Student: The target is the helix-turn-helix domain protein from Luteitalea pratensis.
Target sequence: MLDAGAPGLDLSRRFALSEAEAAQYLGMSRAWLKKARTARFRAAIDAPPFVQAGARRVVYRRRDLEDWVQAHVSKQC
Starting binder, a 78-residue minibinder and our first reference: SPQDETLEAQVDAFEELKAKFPEGSPEFKRLKAALIRLFGRVMMRIAGMPKSRSYRRRARRLLRREARRFRRLLREAQ

Folding the sequences together gives this model.
């Protein structure tokens, strides 16, 4: 007999996150992510990588966000 | 917001780096990496701060301190 507990949806394990979900994951505002993608700010920051999913839609890959956090949080122990 | 202020401060610091060192030089590459790590840590610390009534003051104090640290790195590298 299998255990009754089905796993709930866990955003930390999704392959792709929306801009709002990525902002929540990083602890940033959506406005920050929008600015980070513009040419003015991209050169100054190593912005989180994104995938253009449509004319007005971007997504962020969870692994890319994890790698980005690791690269930018080097002494947080 | 302190997160927006941090981003603007990072852009200002990057423009100062570009003004002082040729792109492609070893100094530029090293200092840009330091810029990204330092301001990335500031941003992540601010993102983790409790949004108490002292939040803006604490975040701004951290940002000013670290921005001064980066400007010192630029001076020492010249």
């Amino acid at each position: 007999m299998l255990d009754a507990g089905a796993p709930g949806l866990d955003l930390s394990r999704r392959f792709a996150l929306s801009e709002a979900e990525a902002a929540q994951y990083l602890g940033m505002s959506r406005a920050w992510l929008k600015k980070a993608r513009t040419a003015r700010f991209r050169a100054a920051i190593d912005a989180p990588p994104f995938v253009q999913a449509g004319a007005r839609r971007v997504v962020y890959r969870r692994r890319d966000l994890e790698d980005w956090v690791q690269a930018h949080v080097s002494k947080q122990c | 917001s302190p997160q927006d202020e941090t981003l603007e401060a990072q852009v200002d610091a990057f423009e100062e780096l570009k003004a002082k060192f040729p792109e492609g030089s070893p100094e530029f590459k090293r200092l840009k990496a330091a810029l990204i790590r330092l301001f990335g840590r500031v941003m992540m610390r601010i993102a983790g701060m409790p949004k108490s009534r002292s939040y803006r003051r604490r975040a701004r104090r951290l940002l000013r301190r670290e921005a001064r640290r980066f400007r010192r790195l630029l001076r020492e590298a010249q």
Every structure and every verdict on binding here is computed; none of it has been measured.
Step 1 makes four mutations, Q3S, D4L and L7W on helix 1 and M43Y on helix 2. Is their predicted effect on binding an increase, a decrease or no change?

Tutor: A decrease, by prediction, so the reference stays. In the reference, Gln3's side chain hydrogen-bonds to the backbone of the target's Gly27 and Ser29 and rests on Met28. Asp4 forms a salt bridge with the target's Lys35. Leu7 sits against Trp32, Lys35, Phe41 and Ile45, and Met43 covers Met28 and Trp32. The mutant's placement is too uncertain to read new contacts. One plausible factor is that Leu4 has no charge to offer Lys35, but four changes at once can't be separated.

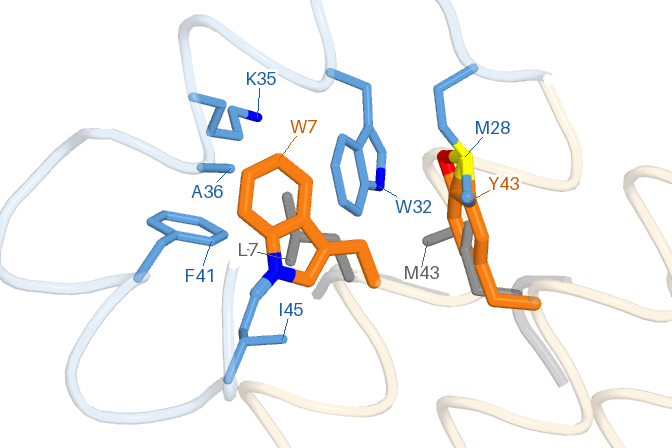
L7W and M43Y near the target's Met28, Trp32, Lys35 and Phe41, with the old side chains gray, the new ones orange and the target's residues blue. The close-ups each come from a single predicted structure, whose polar contacts are dashed; the text goes by what most predictions agree on, which may be fewer bonds.

Student: Step 2 tries L7K on helix 1 with M43L and M44F on helix 2. Which way does the predicted affinity move?

Tutor: Downward, so the reference is unchanged. Leu7 and Met43 have the contacts I just described, and Met44 sits on the target's Val73. Again the model finds no trustworthy pose for the mutant. My inference is that Lys7 brings a positive charge to a mostly greasy patch that already holds the target's Lys35. The other two mutations may contribute as well.

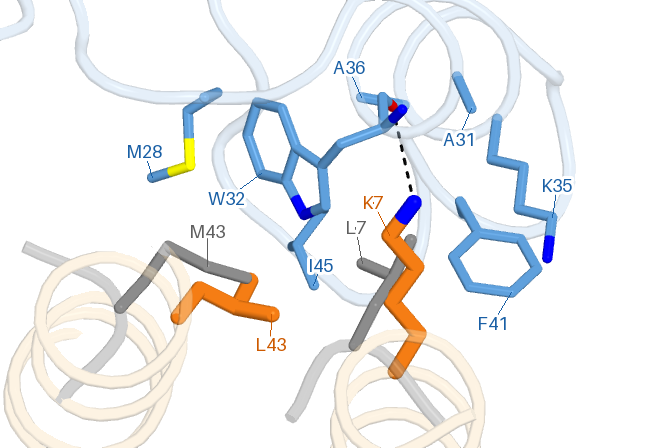
L7K and M43L near the target's Met28, Trp32, Lys35 and Phe41.

Student: Step 3 combines L7Y on helix 1 with K32R, R37H and M43Y on helix 2. Do the predictions favour it or disfavour it?

Tutor: They disfavour it, and the reference holds. Besides Leu7 and Met43, this touches Lys32, whose side chain hydrogen-bonds to the backbone of the target's Ala43. Arg37 has no lasting contact to lose. The mutant's pose is unreliable, so its contacts can't explain the result. Tyr7 is larger and more polar than leucine, which may suit that greasy patch less well.

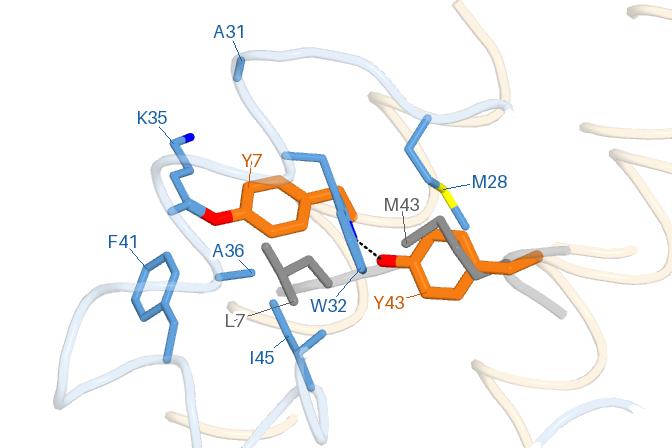
L7Y and M43Y near the target's Met28, Trp32, Lys35 and Phe41.

Student: Step 4 shortens two valines, V11A on helix 1 and V42A on helix 2. Should the variant be considered a downgrade from the reference?

Tutor: No, a predicted upgrade, and it becomes the new reference. Val11 touches the target's Phe41 and Ala44; Ala11 keeps only Phe41. Position 42 has no steady contact before or after. The gains lie elsewhere: Gln3's backbone now hydrogen-bonds to the target's Trp32, and Met43 reaches Trp68. Perhaps the smaller side chains leave room for those contacts, though the pair can't be split.

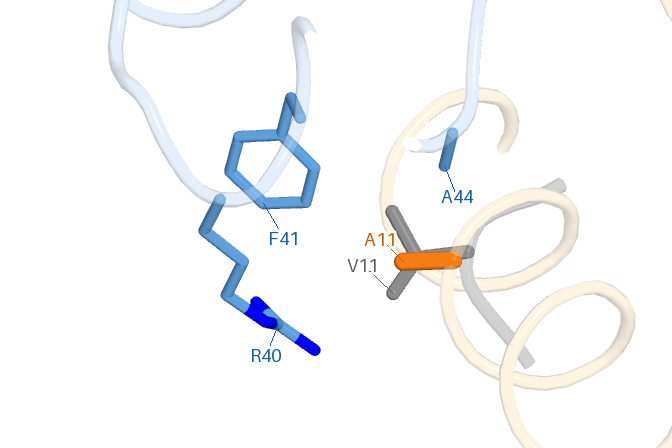
V11A near the target's Arg40, Phe41 and Ala44.

Student: On that reference, step 5 makes I36R and G40A, both on helix 2. What is your best estimate: does binding strengthen, weaken or hold?

Tutor: It weakens, by this estimate, so the step 4 design remains the reference. Ile36 sits on the target's Asp46, and so does Arg36. Gly40 only grazes His72, while Ala40 packs against it. Meanwhile Lys32 loses its hydrogen bond to Ala43's backbone, and Met44 lets go of His72. Arginine could pair with Asp46's negative charge, but no salt bridge forms here, which may be why the swap doesn't pay.

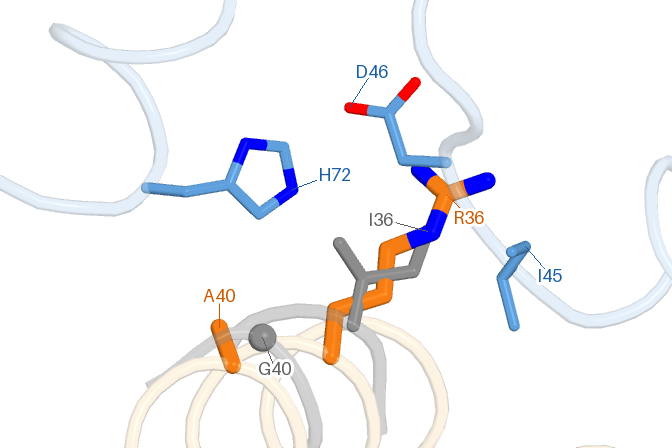
I36R and G40A near the target's Ile45, Asp46 and His72.

Student: Step 6 keeps G40A but pairs it with M43A, also on helix 2. Is the predicted effect an increase, a decrease or no change?

Tutor: A decrease; the reference stands. Ala40 again gains contact with the target's His72. Met43, however, covers Met28, Trp32 and Trp68, and Ala43 only grazes the first two. Gln3 also loses its hydrogen bonds to Gly27 and Trp32, and Met44 loses His72. Alanine is probably too small to fill methionine's place.

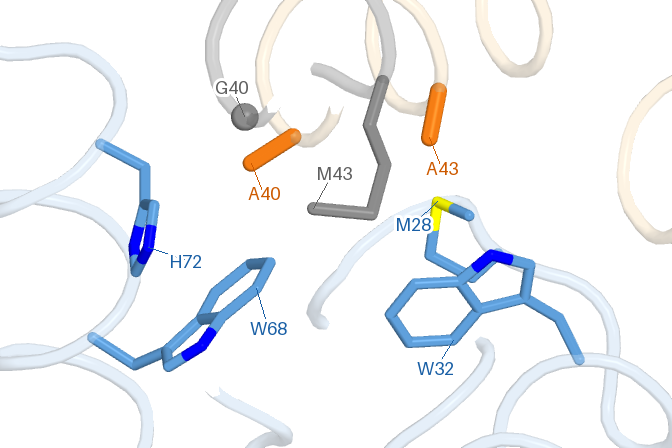
M43A and G40A near the target's Met28, Trp32, Trp68 and His72.

Student: Step 7 makes Q10A and F14H on helix 1 and M44L on helix 2. Which way does the predicted affinity go?

Tutor: Upward, by a large margin, and this is the new reference. The contacts don't explain it well. Gln10 gives up a hydrogen bond to the backbone of the target's Ala44, and Ala10 makes only slight contact with Ala44 and Ile45. His14 still packs on Ala43 and Ala44, as Phe14 does, and Leu44 keeps Met44's contacts with Trp68 and His72. Met43 gains Ile45 but loses Met28 and Trp68. No single mutation can take the credit.

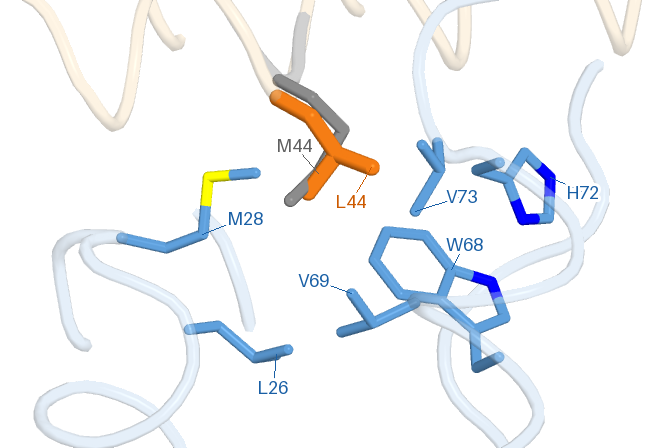
M44L near the target's Trp68, Val69, His72 and Val73.

Student: From there, step 8 tries E8W on helix 1 and R41Y on helix 2. Do the predictions favour it?

Tutor: No, they disfavour it strongly, and the reference stays. Glu8 forms a salt bridge with the target's Arg40 and also lies against Phe41. Arg41 packs on Ser74. The mutant has no dependable pose. Tryptophan could still meet Phe41, but it has no charge to pair with Arg40, a likely part of the problem.

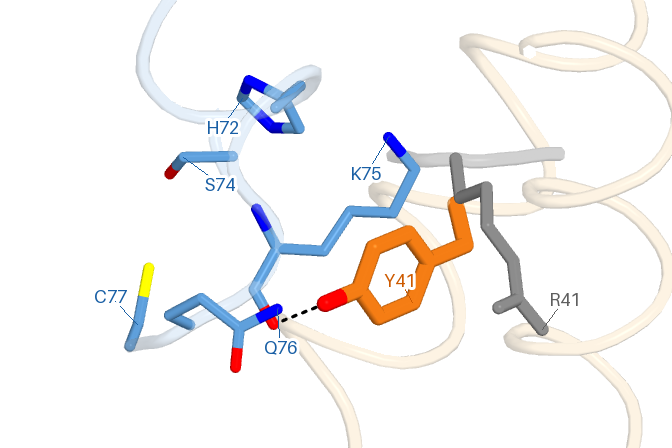
R41Y near the target's His72, Ser74, Lys75 and Gln76.

Student: Step 9 is gentler at position 8, with E8D on helix 1, plus L35K, R41K and M43R on helix 2. Is it a downgrade from the reference?

Tutor: Yes, a large one by prediction, so nothing carries forward. Asp8 keeps the negative charge but is shorter than glutamate, so it may not reach the target's Arg40 as well. Leu35 makes only slight contact with Ala44, Arg41 packs on Ser74, and Met43 now covers Trp32 and Ile45. With the mutant's pose uncertain, I can't say which change matters most.

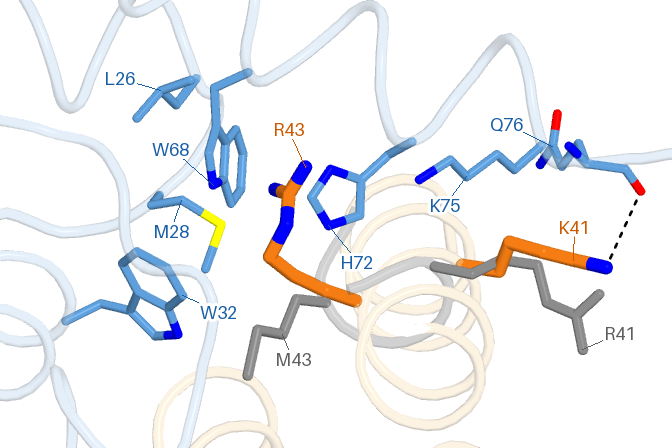
M43R and R41K near the target's Met28, Trp32, Trp68 and His72.

Student: Step 10 brings back I36R and G40A, now with L35G, all on helix 2, and adds K51R in the loop. Does binding strengthen, weaken or hold, by your estimate?

Tutor: It strengthens greatly, by this estimate, and becomes the reference. This time Arg36 forms a salt bridge with the target's Asp46. Its side chain also hydrogen-bonds to Arg42's backbone and packs along Ala43, Ala44 and Ile45, while its backbone bonds to that of Asp46. Ala40 touches Asp46 and His72. Gly35 grazes Ala44 as Leu35 does, and Arg51 just meets Gly27. Elsewhere, Phe39 gains Ile45 and Ala10 gains Ala44, while Lys32 trades its hydrogen bond for packing on Ala43 and Met43 loses Ile45. The pairing of opposite charges, absent in step 5, probably helps, but the background has changed too.

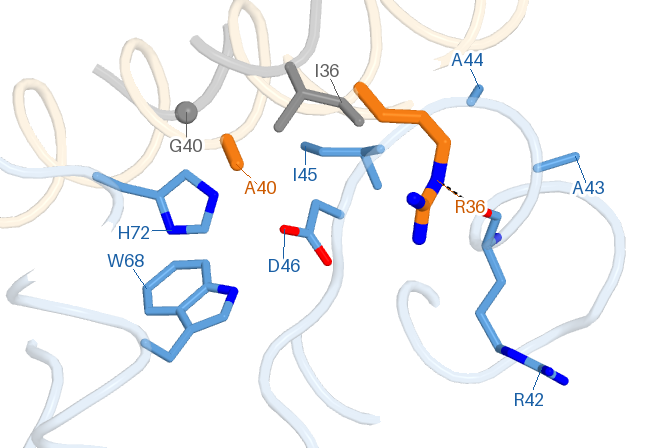
I36R and G40A near the target's Arg42, Ala44, Asp46 and His72.

Student: On this reference, step 11 makes M43F and R45H on helix 2. Is the predicted effect an increase, a decrease or no change?

Tutor: A decrease, so the reference holds. Phe43 keeps the target's Met28 and Trp32 and even adds Trp68. Arg45 only grazes Ser74, and His45 loses that. The clearer costs are nearby: Leu44 leaves Val73, and Ala47 leaves Gly27 and Met28. Phenylalanine's bulky ring may crowd those neighbours.

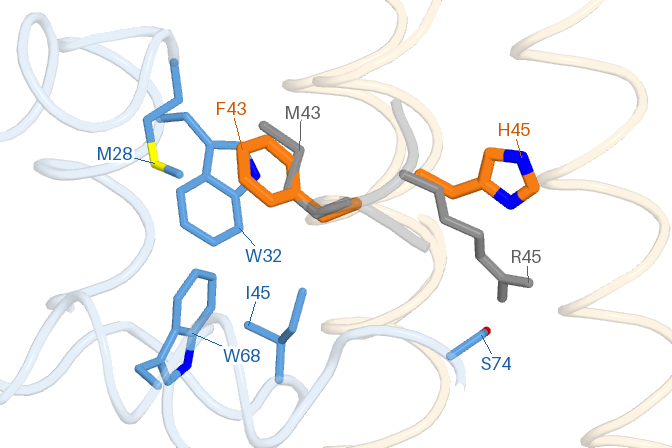
M43F and R45H near the target's Met28, Trp32, Trp68 and Ser74.

Student: Step 12 changes Q3R and L7F on helix 1, and R36H and A40P on helix 2. Which way does the predicted affinity move?

Tutor: Sharply downward; the reference stays. Arg3 keeps only the hydrogen bond to the backbone of the target's Gly27. Phe7 holds Lys35 and Phe41 but loses Trp32 and Ala36. His36 keeps much of the packing and the backbone bond to Asp46, but not the salt bridge. Pro40 swaps Asp46 for Ile45 and Trp68, still touching His72. Thr6 also loses its hydrogen bond to Trp32. Histidine carries less positive charge than arginine, which fits the lost salt bridge, but the four mutations can't be ranked.

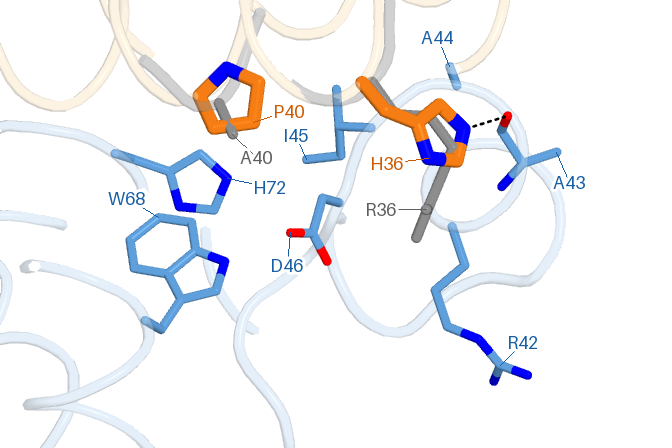
R36H and A40P near the target's Arg42, Ile45, Asp46 and His72.

Student: Step 13 pairs H14L on helix 1 with M43R on helix 2. Do the predictions favour it or disfavour it?

Tutor: Neither, it seems; the two are predicted to bind about equally, and the reference is kept. Leu14 packs on the target's Ala43 and Ala44 just as His14 does. Arg43 still covers Met28 and Trp32, perhaps through the greasy part of its long side chain. Asp4 adds packing on Lys35 and Leu7 regains Ile45, but Gln3's side chain loses Gly27, Met28 and Ser29.

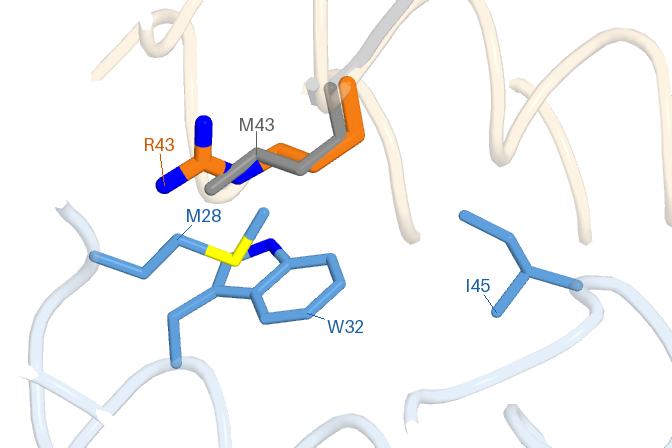
M43R near the target's Met28, Trp32 and Ile45.

Student: Step 14 makes R36L and F39L on helix 2. Is this a downgrade from the reference?

Tutor: Yes, a predicted downgrade, and the reference stays. Leu36 packs on the target's Ile45, Asp46 and His72, but the salt bridge and both of Arg36's hydrogen bonds are gone. Leu39 still touches Ile45, as Phe39 does. Lys32 regains its bond to Ala43's backbone, which evidently isn't enough. The likeliest reason is that leucine has no charge for Asp46.

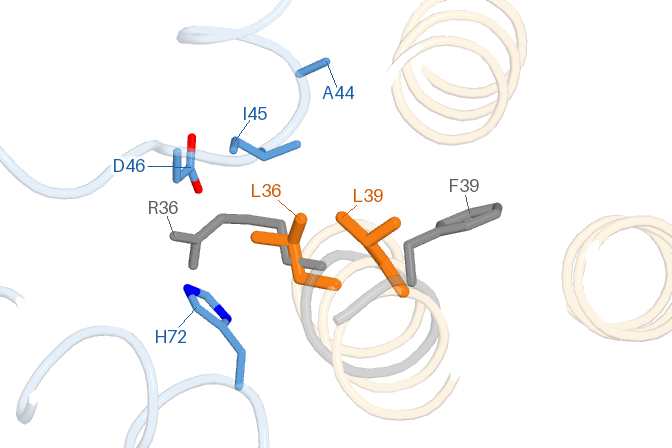
R36L and F39L near the target's Ala44, Ile45, Asp46 and His72, with the old binder laid onto the new pose.

Student: Step 15 tries L7Q on helix 1 with G35Y and R37Y on helix 2. What is your estimate for binding?

Tutor: It weakens greatly, by this estimate, so the reference is unchanged. Gln7 gains a hydrogen bond to the backbone of the target's Trp32 and keeps most of Leu7's packing, losing Ala36. Tyr35 and Tyr37 pack on Ala44 and His72, where Gly35 and Arg37 only graze them. Yet Ala11 loses Phe41, and His14 loses Ala43 and Ala44. Tyrosine is far larger than glycine, so Tyr35 may be displacing its neighbours.

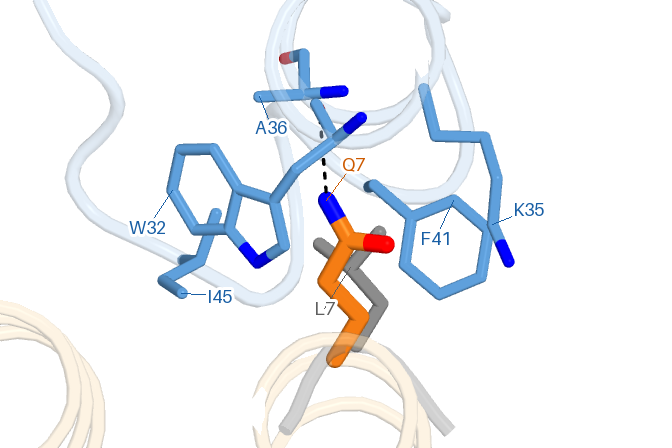
L7Q near the target's Trp32, Lys35, Ala36 and Phe41.

Student: Step 16 makes R37Q and R41E on helix 2. Is the predicted effect an increase, a decrease or no change?

Tutor: Essentially no change, so the reference is kept. Gln37 gains hydrogen bonds to the target's His72 and to Ala71's backbone, and Glu41 packs on His72 as Arg41 does. Even reversing the charge at 41 is tolerated in this pairing, which suggests that charge there matters little.

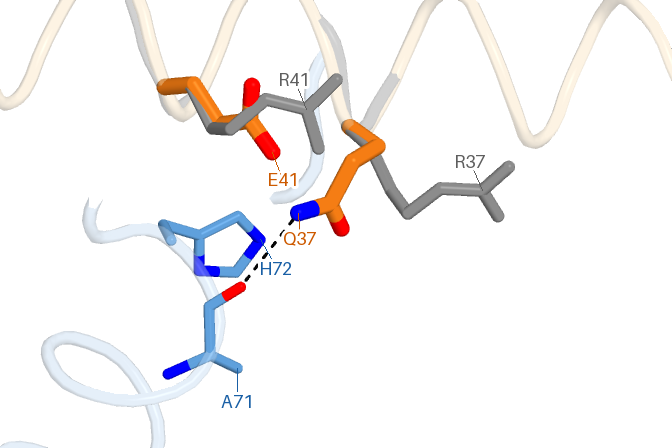
R41E and R37Q near the target's Ala71 and His72.

Student: Step 17 combines T6L on helix 1 with R36Y and A40H on helix 2. Which way does the predicted affinity go?

Tutor: Sharply downward, and the reference stands. Leu6 loses Thr6's hydrogen bond to the target's Trp32. Tyr36 still packs on Ala44, Ile45 and Asp46 but has neither the salt bridge nor the hydrogen bonds. His40 gains bonds to the backbone of Trp68 and Ala71, yet leaves Asp46. Tyrosine's lack of positive charge is a likely factor, though not an isolated one.

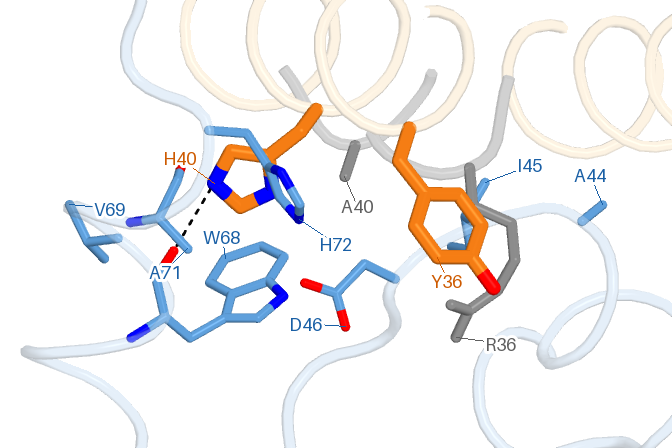
R36Y and A40H near the target's Ile45, Asp46, Trp68 and His72.

Student: So which design is best overall?

Tutor: The step 10 design, predicted to bind far better than the start. It carries V11A, V42A, Q10A, F14H, M44L, L35G, I36R, G40A and K51R.
Best design: SPQDETLEAAADAHEELKAKFPEGSPEFKRLKAAGRRLFARAMLRIAGMPRSRSYRRRARRLLRREARRFRRLLREAQ

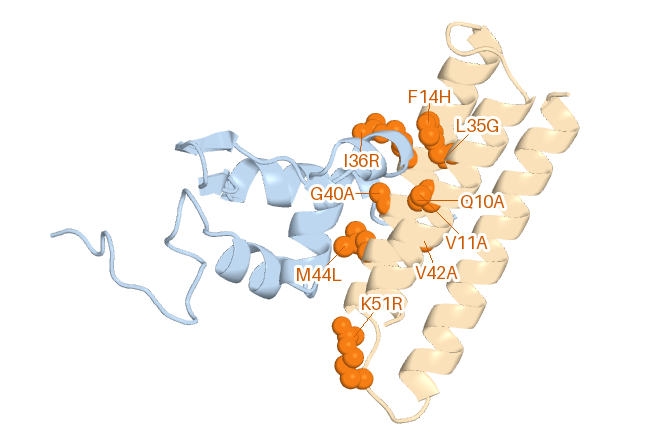
The whole final complex, with the target pale blue, the binder pale orange and the side chains that differ from the start shown as orange spheres.

Student: What does this target want from a binder, then?

Tutor: The predictions favour a greasy centre flanked by matched charges. On helix 1, they favour leucine at 7, against the target's Trp32, Lys35 and Phe41; tryptophan, lysine, tyrosine, phenylalanine and glutamine all appear in losing steps, though never alone. Keep acids at 4 for Lys35 and at 8 for Arg40, where even aspartate falls in a losing group. Gln3 and Thr6 add useful hydrogen bonds around Gly27, Ser29 and Trp32. Position 14 looks tolerant, since histidine and leucine do about equally well.

On helix 2, arginine at 36 suits Asp46 when the salt bridge forms; step 5 warns that the residue alone doesn't guarantee it. Leucine, histidine and tyrosine there all come with losses. Small alanine fits at 40, beside Asp46 and His72, while proline and histidine appear only in losing groups. At 43, favour a long, flexible side chain over Met28 and Trp32: methionine serves well and arginine can match it, whereas alanine looks too short and aromatics fare poorly. Leucine works at 44, near Val69, His72 and Val73.

Avoid giving up a charge partner for extra packing, and avoid bulk where it costs neighbours their contacts. Most mutations were tested in groups, so treat these as leanings, not rules.